# Antibody variants against the tRNA nuclease CdiA C-terminal domain-containing protein

The target is the tRNA nuclease CdiA C-terminal domain-containing protein: MKPSGGEAFFGSGRTGGIGGAEKAMEIARCQGGTALEGLIESKGIKLPVWDATNPESVKAWKKISSEYASQVSGKVRAVVGEDLNPGNVWENIELPALKANKKVTEIIIIDPKTLKETTIFER

The starting antibody Fv, with its heavy (HC) and light (LC) chains each numbered sequentially: VH: QVQLVQSGAEVKKPGSSVKVSCKASGYDFSYYFIHWVRQAPGQGLEWMGEIFPKNGIADYNQRFKGRVTITADESTSTAYMELSSLRSEDTAVYYCARARNGPVPILDIWGQGTLVTVSS VL: DIVMTQTPLSLSVTPGQPASISCRSSQSLTRGNRHTFLHWYLQKPGQSPQLLIYEGSKRASGVPDRFSGSGSGTDFTLKISRVEAEDVGVYYCMQSIKYPLTFGQGTKLEIK

This is the structural model for those sequences.
Amino acid sequence: MKPSGGEAFFGSGRTGGIGGAEKAMEIARCQGGTALEGLIESKGIKLPVWDATNPESVKAWKKISSEYASQVSGKVRAVVGEDLNPGNVWENIELPALKANKKVTEIIIIDPKTLKETTIFER
Amino acid sequence: QVQLVQSGAEVKKPGSSVKVSCKASGYDFSYYFIHWVRQAPGQGLEWMGEIFPKNGIADYNQRFKGRVTITADESTSTAYMELSSLRSEDTAVYYCARARNGPVPILDIWGQGTLVTVSS
Amino acid sequence: DIVMTQTPLSLSVTPGQPASISCRSSQSLTRGNRHTFLHWYLQKPGQSPQLLIYEGSKRASGVPDRFSGSGSGTDFTLKISRVEAEDVGVYYCMQSIKYPLTFGQGTKLEIK
């Protein structure tokens, strides 16, 4: 198990109105881990609001999300709701980058409402 | 609109190498895995490997490791598969395919195939 | 490697009649009750494989509703409710739960 200060979390979508990204930040805070949105906030990084129809928003989020996914290692947890936008950053940028990252050994999905864990990738 | 177009058929001698290209269009090439699958005449499909173009990292079916090299060029949106030390049993149609993004790998778009014939 | 076994390997069907193809894997292709890593492809004569059914039961875009997929765990079935002349070709199942990705041997469908 990765030390409590080092586990990386990802978040996307909603289940029953409960947001994956918000829940990922909550879990990361409680367990001493890191979520991308929390890292953006703590480092003062300025990003436009995510908007799949805005090329500048997509470009900015692609860059930072792929960089984050390339820097993590070991077991990765993502809080991913059942309600996902088709163009979401998790499925289209972060997940493929994590699968390509040789340091990542396992990818686990957590439902933001039930907290049920499902392994979707093992190296 | 999403399309993978492969290089043309090749005839090769045993012991040589072949490099097949796969040019993508209609989507963001760098952020989708490209897979390579081959099919010997009258036979089934055999997965050879994959690459994530954004970081250039490839993975191979162990059966081919040491003989196959998969690469990608982001600037031309083109993936390549090179097979070395060719033998007659390497005669096959070689396909590239794009994996749909998401938790489950799904080969949703395929190239037209490239026939490689290895004969003395 | 996960072994994928298709039955039958060849099938000759009168137009308008149903057809059924079985695919059995050496290991479970489901994780929890959320994802299924089994897909069906059709390779028509002289063409590349094309996606028919993904995740066990979902039809790919443009696939007629006479095609259906079912199953879980290690046992999966592709059904064609009424076979048409355009359905001829070789049907393959593929698993994507573990690398290397592996295919069944194929089932050749012909019209009587």

None of these binders has been made or assayed; their structures and binding effects are predictions.

## HC N101→D

HC N101→D, in CDR-H3, gives a large predicted loss of binding. The asparagine rests against N92 in a target helix, whereas the aspartate variant cannot be placed reliably on the target. The two side chains have nearly the same shape, so the new charge is the likely cause, perhaps through repulsion by nearby target E91. The starting design remains the parent sequence.

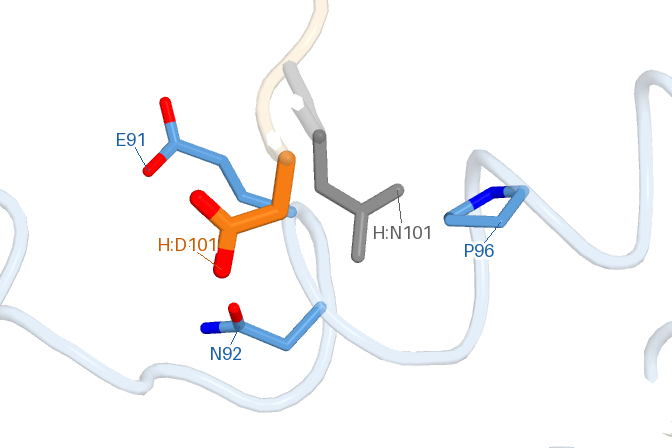
HC N101→D, with the old side chain in gray, the new one in orange, and target E91, N92 and P96 in blue. These views use one predicted model apiece and draw its polar contacts as dashes; the text goes by what most predictions agree on, which may be fewer bonds.

## HC Y31→A and HC P103→Q

Computed binding goes down sharply with HC Y31→A in CDR-H1 and HC P103→Q in CDR-H3. In the parent sequence, the tyrosine lies against target I93, while the proline meets target I120 and hydrogen-bonds through its backbone to target K99. The variant's binding mode is uncertain. Alanine removes an aromatic surface and glutamine frees a constrained backbone, and either could be responsible.

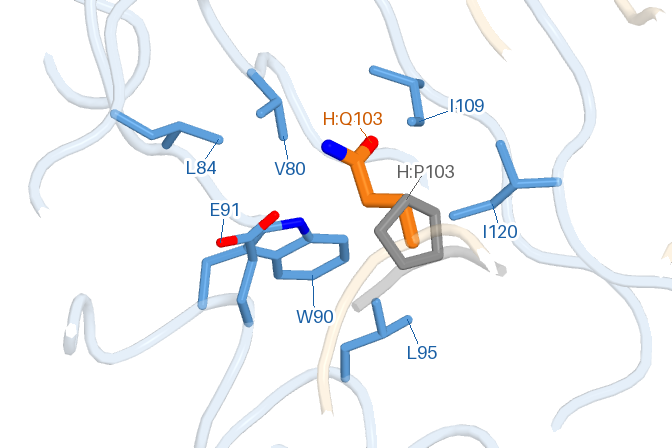
HC P103→Q among target residues including L95, I109 and I120.

## HC N101→K and LC F37→I

Combining HC N101→K with LC F37→I, in CDR-L1, is predicted to impair binding severely. The lysine puts a long, charged side chain where asparagine met target N92, and the isoleucine replaces a ring that grazes target I120. No dependable complex emerges. HC 101 may tolerate neither charge, although the LC mutation prevents a firm conclusion.

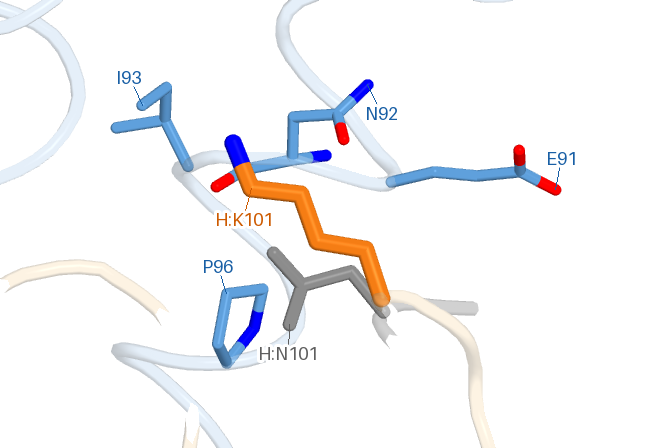
HC N101→K laid onto the parent's pose, beside target E91, N92, I93 and P96.

## HC N55→P and HC G102→I

HC N55→P in CDR-H2, together with HC G102→I in CDR-H3, is expected to reduce affinity greatly. The asparagine only brushes target A100, but the glycine backbone hydrogen-bonds to target K99. With no trustworthy structure for the variant, the explanation is an inference: a branched side chain may crowd CDR-H3, or proline may distort CDR-H2.

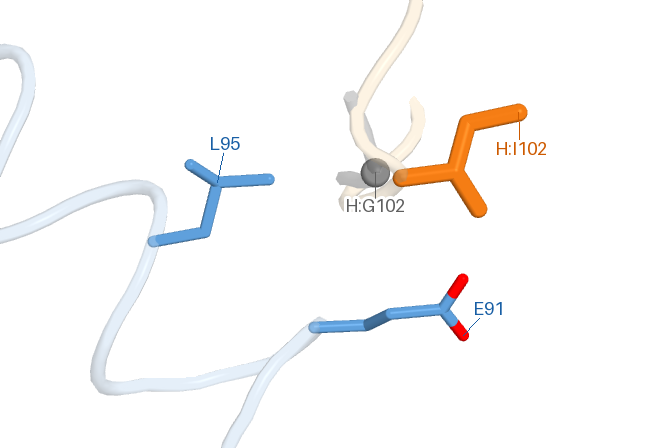
HC G102→I near target E91 and L95.

## HC F33→G and LC F37→V

A large predicted loss follows HC F33→G, in CDR-H1, paired with LC F37→V. The HC ring covers P96, K99 and A100 on a target helix, while the LC ring has only marginal contact with target I120. The variant has no well-defined placement. Stripping the cover from the helix is a plausible cause, but the two mutations are not separated.

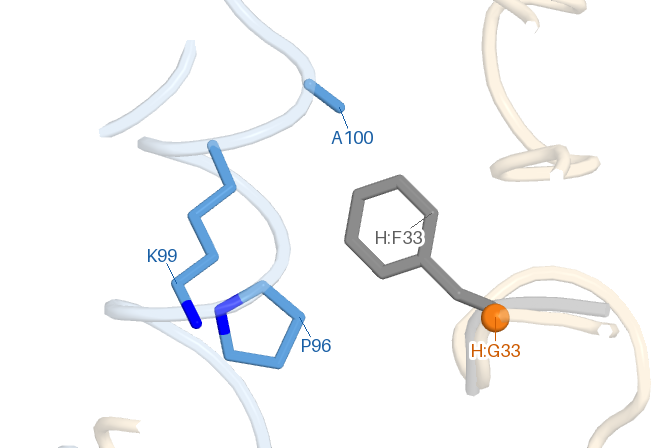
HC F33→G opposite target P96, K99 and A100.

## HC I57→M and HC N101→V

Predicted binding is essentially unchanged by HC I57→M, in CDR-H2, with HC N101→V. Methionine keeps the isoleucine's contact with target K102 and also reaches target A100, whose backbone gains a hydrogen bond from HC N55. Valine merely skims target E91 and N92, loosening the contact that asparagine made with the latter. Small gains and losses may cancel, and neither mutation is kept.

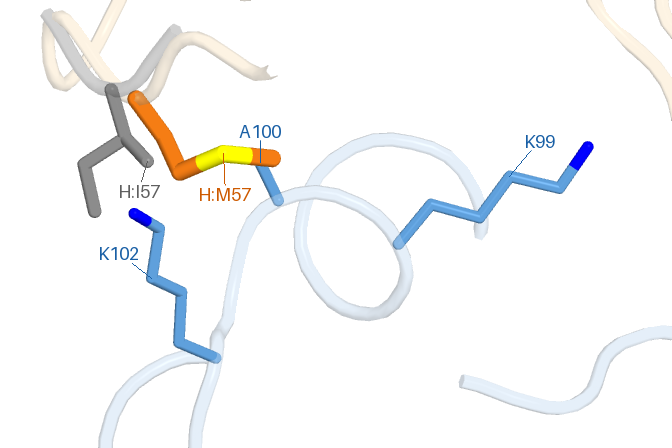
HC I57→M with target K99, A100 and K102.

## HC V104→Q and LC F37→L

With HC V104→Q in CDR-H3 and LC F37→L, computed binding goes down. The original side chains make only glancing contact with target K99 and I120, respectively, and the variant's position on the target is unresolved. Such light contacts do not explain the loss; these residues may instead support the loops around them.

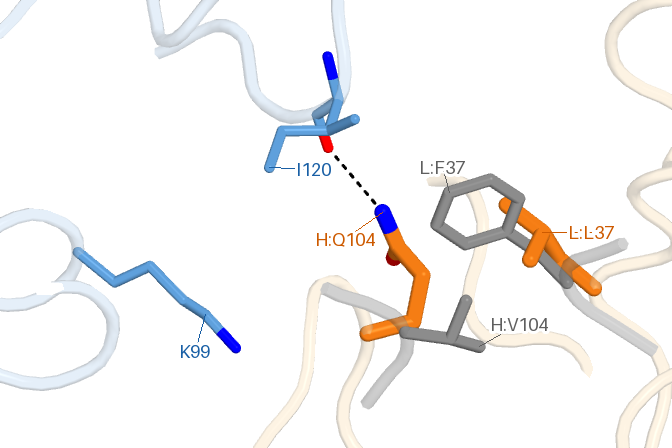
HC V104→Q and LC F37→L with target K99 and I120.

## HC I57→L and HC P103→G

Predicted binding is greatly reduced by HC I57→L plus HC P103→G. Leucine is a modest change beside target K102, whereas glycine removes the ring that meets target I120 and loosens the backbone that bonds to target K99. No reliable binding mode is found. Both replacements of HC P103 accompany large losses, which suggests that its rigidity matters, though neither is made alone.

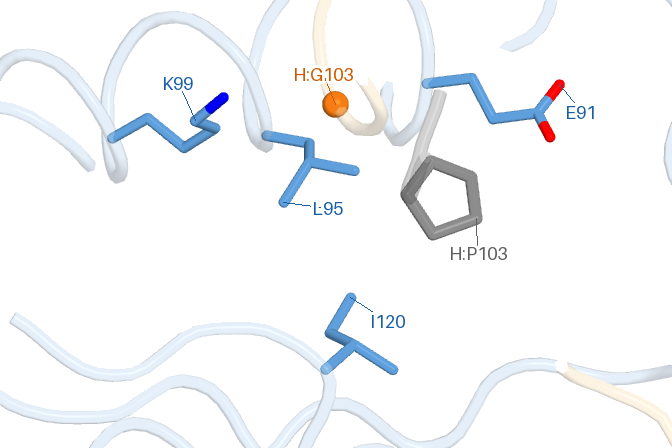
HC P103→G near target E91, L95, K99 and I120.

## HC F52→V and LC F37→I

HC F52→V, in CDR-H2, and LC F37→I together bring a large predicted loss. The HC phenylalanine spans target P96, A97 and A100, a patch that valine is probably too short to cover, and the variant cannot be positioned with confidence. However, every variant that alters LC F37 loses ground, so that mutation may share the blame.

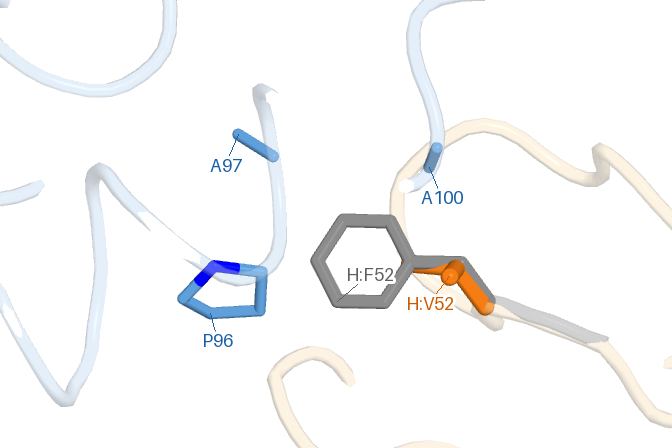
HC F52→V laid onto the parent's pose, with target P96, A97 and A100.

## HC Y32→L

On its own, HC Y32→L in CDR-H1 is expected to reduce affinity. The tyrosine hardly reaches target N92, and the leucine variant gives no convincing complex. Direct contact does not account for the result. A flat ring here may help to position HC Y31 and F33.

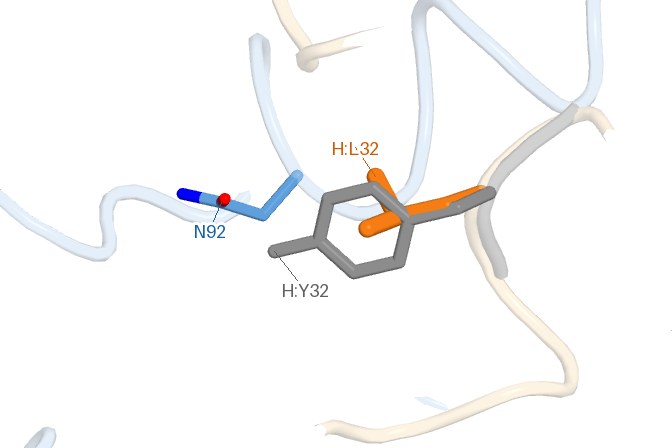
HC Y32→L beside target N92.

## HC I57→T

HC I57→T is predicted to improve binding. Isoleucine simply leans on target K102; threonine keeps that contact, adds target A100 and hydrogen-bonds to the A100 backbone. The backbone of neighboring HC A58 also gains a hydrogen bond to target K102. A small hydroxyl side chain probably suits this spot because backbone groups become available where the target helix gives way to a loop. This variant becomes the parent sequence.

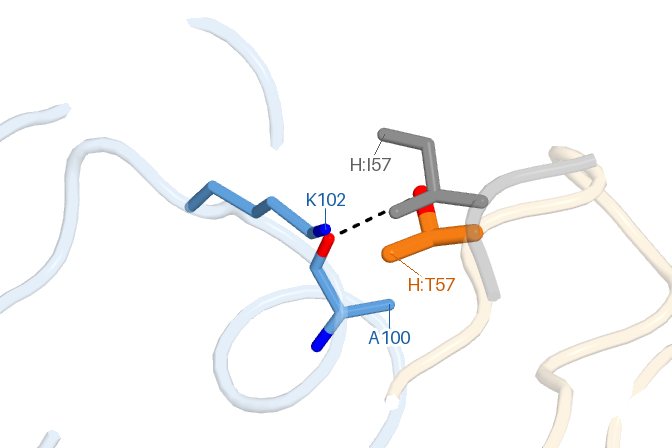
HC I57→T with target A100 and K102.

## HC A58→W

HC A58→W, in CDR-H2, leaves predicted binding about level. The hydrogen bond to target K102 survives, as is reasonable for one made by the backbone, but the indole adds no contact. The salt bridge between HC D59 and target K102 disappears, apparently at little net cost. Alanine is retained.

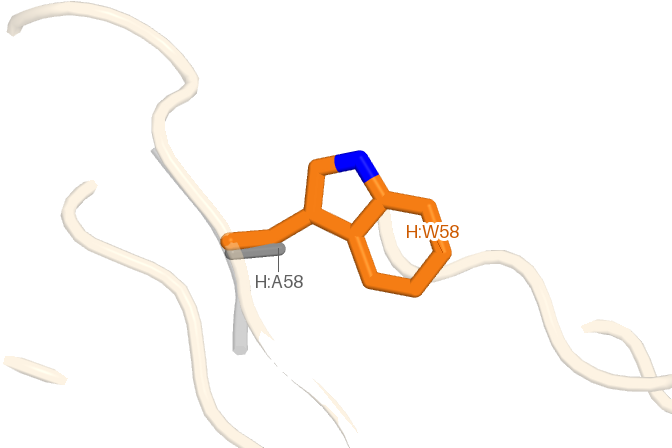
HC A58→W, with no target residue close enough to be drawn.

## HC Y31→V and HC N101→I

Computed binding goes down steeply when HC Y31→V is joined by HC N101→I. In the current parent sequence, the tyrosine lies against target K62 and I93, and the asparagine lightly touches target E91, N92 and P96. The variant's contacts cannot be assigned. Since valine at HC 101 is tolerated in another pairing, suspicion falls on the missing ring, although the larger isoleucine could also fit poorly.

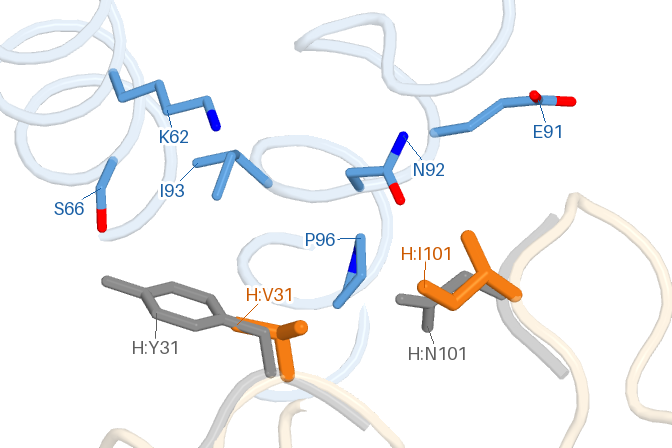
HC Y31→V and HC N101→I with target residues including K62, N92, I93 and P96.

## HC F52→Y and LC R34→P

HC F52→Y with LC R34→P, in CDR-L1, yields a predicted gain. Tyrosine covers target P96, A97 and A100 just as phenylalanine does. Proline gives up the arginine's hydrogen bond to the backbone of target V80 and makes no lasting contact of its own. The contacts therefore leave the gain unexplained, though a stiffer LC loop is one possibility. Both mutations are carried forward.

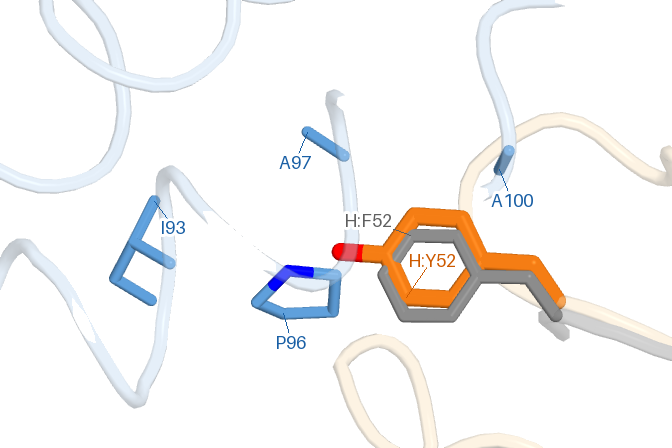
HC F52→Y against target I93, P96, A97 and A100.

## HC T57→S and LC H35→F

Together, HC T57→S and LC H35→F, in CDR-L1, are expected to enhance affinity. Serine loses the contact with target K102 but still touches target A100 and bonds to its backbone. Where histidine scarcely reaches target I120, phenylalanine settles onto both T118 and I120 of that strand. The added nonpolar packing is a likely contributor, although its effect is not isolated. Both mutations enter the parent sequence.

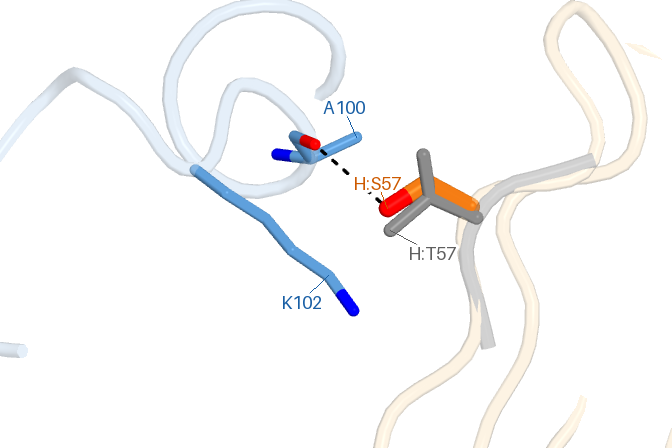
HC T57→S with target A100 and K102.

## HC Y32→F

Predicted binding is about the same after HC Y32→F. The tyrosine's faint contact with target N92 is gone, and phenylalanine forms no persistent replacement. Set beside the loss with leucine, this suggests that the ring matters and the hydroxyl is dispensable. The parent sequence keeps tyrosine.

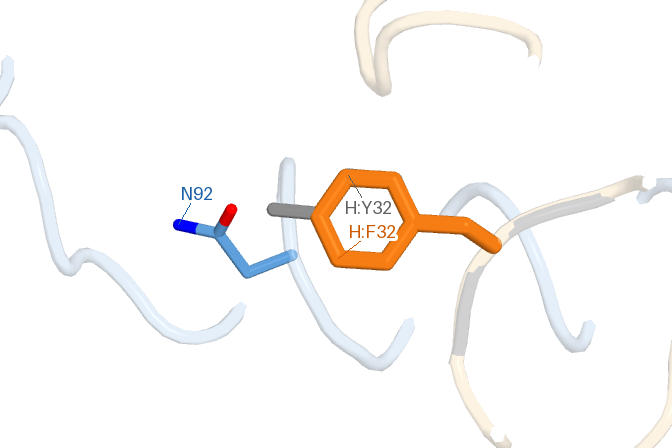
HC Y32→F beside target N92.

## The resulting design

The best design in the series carries HC F52→Y, HC I57→S, LC R34→P and LC H35→F. Its predicted binding is greatly improved over the start, and its modelled interface is of moderate confidence.

Its sequence: VH: QVQLVQSGAEVKKPGSSVKVSCKASGYDFSYYFIHWVRQAPGQGLEWMGEIYPKNGSADYNQRFKGRVTITADESTSTAYMELSSLRSEDTAVYYCARARNGPVPILDIWGQGTLVTVSS VL: DIVMTQTPLSLSVTPGQPASISCRSSQSLTRGNPFTFLHWYLQKPGQSPQLLIYEGSKRASGVPDRFSGSGSGTDFTLKISRVEAEDVGVYYCMQSIKYPLTFGQGTKLEIK

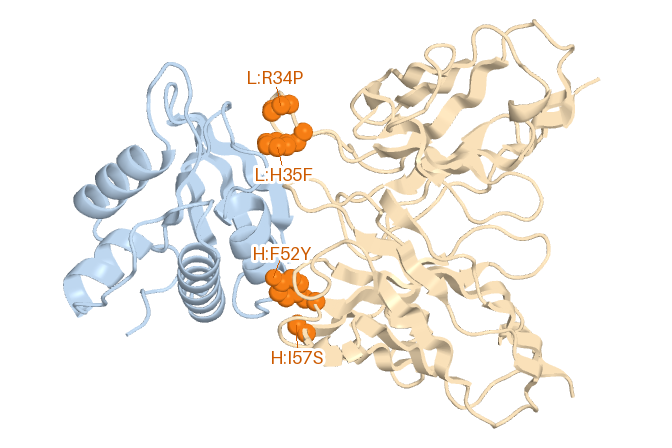
The final complex, with the target in pale blue, the binder in pale orange and side chains that differ from the start as orange spheres.

## What this target wants from a binder

The predictions favor aromatic side chains along the target's helical surface: HC Y31 on target I93, HC F33 on target P96, K99 and A100, and HC Y52 on target P96, A97 and A100. At the helix end they favor threonine or serine at HC 57, bonded to the backbone of target A100. In CDR-H3 they favor keeping HC G102 and P103, whose backbones engage target K99, with HC P103 and LC F35 supplying nonpolar surface for target I120. Salt bridges complete the modelled interface, from HC D28, HC D59 and LC R31 to target K62, K102 and E122, respectively.

The predictions disfavor aspartate at HC 101 and leucine at HC 32. Less certainly, because the evidence comes from paired mutations, they also disfavor lysine at HC 101, replacing HC G102, P103 or V104, and removing the aromatic rings at HC 31, HC 33, HC 52 or LC 37.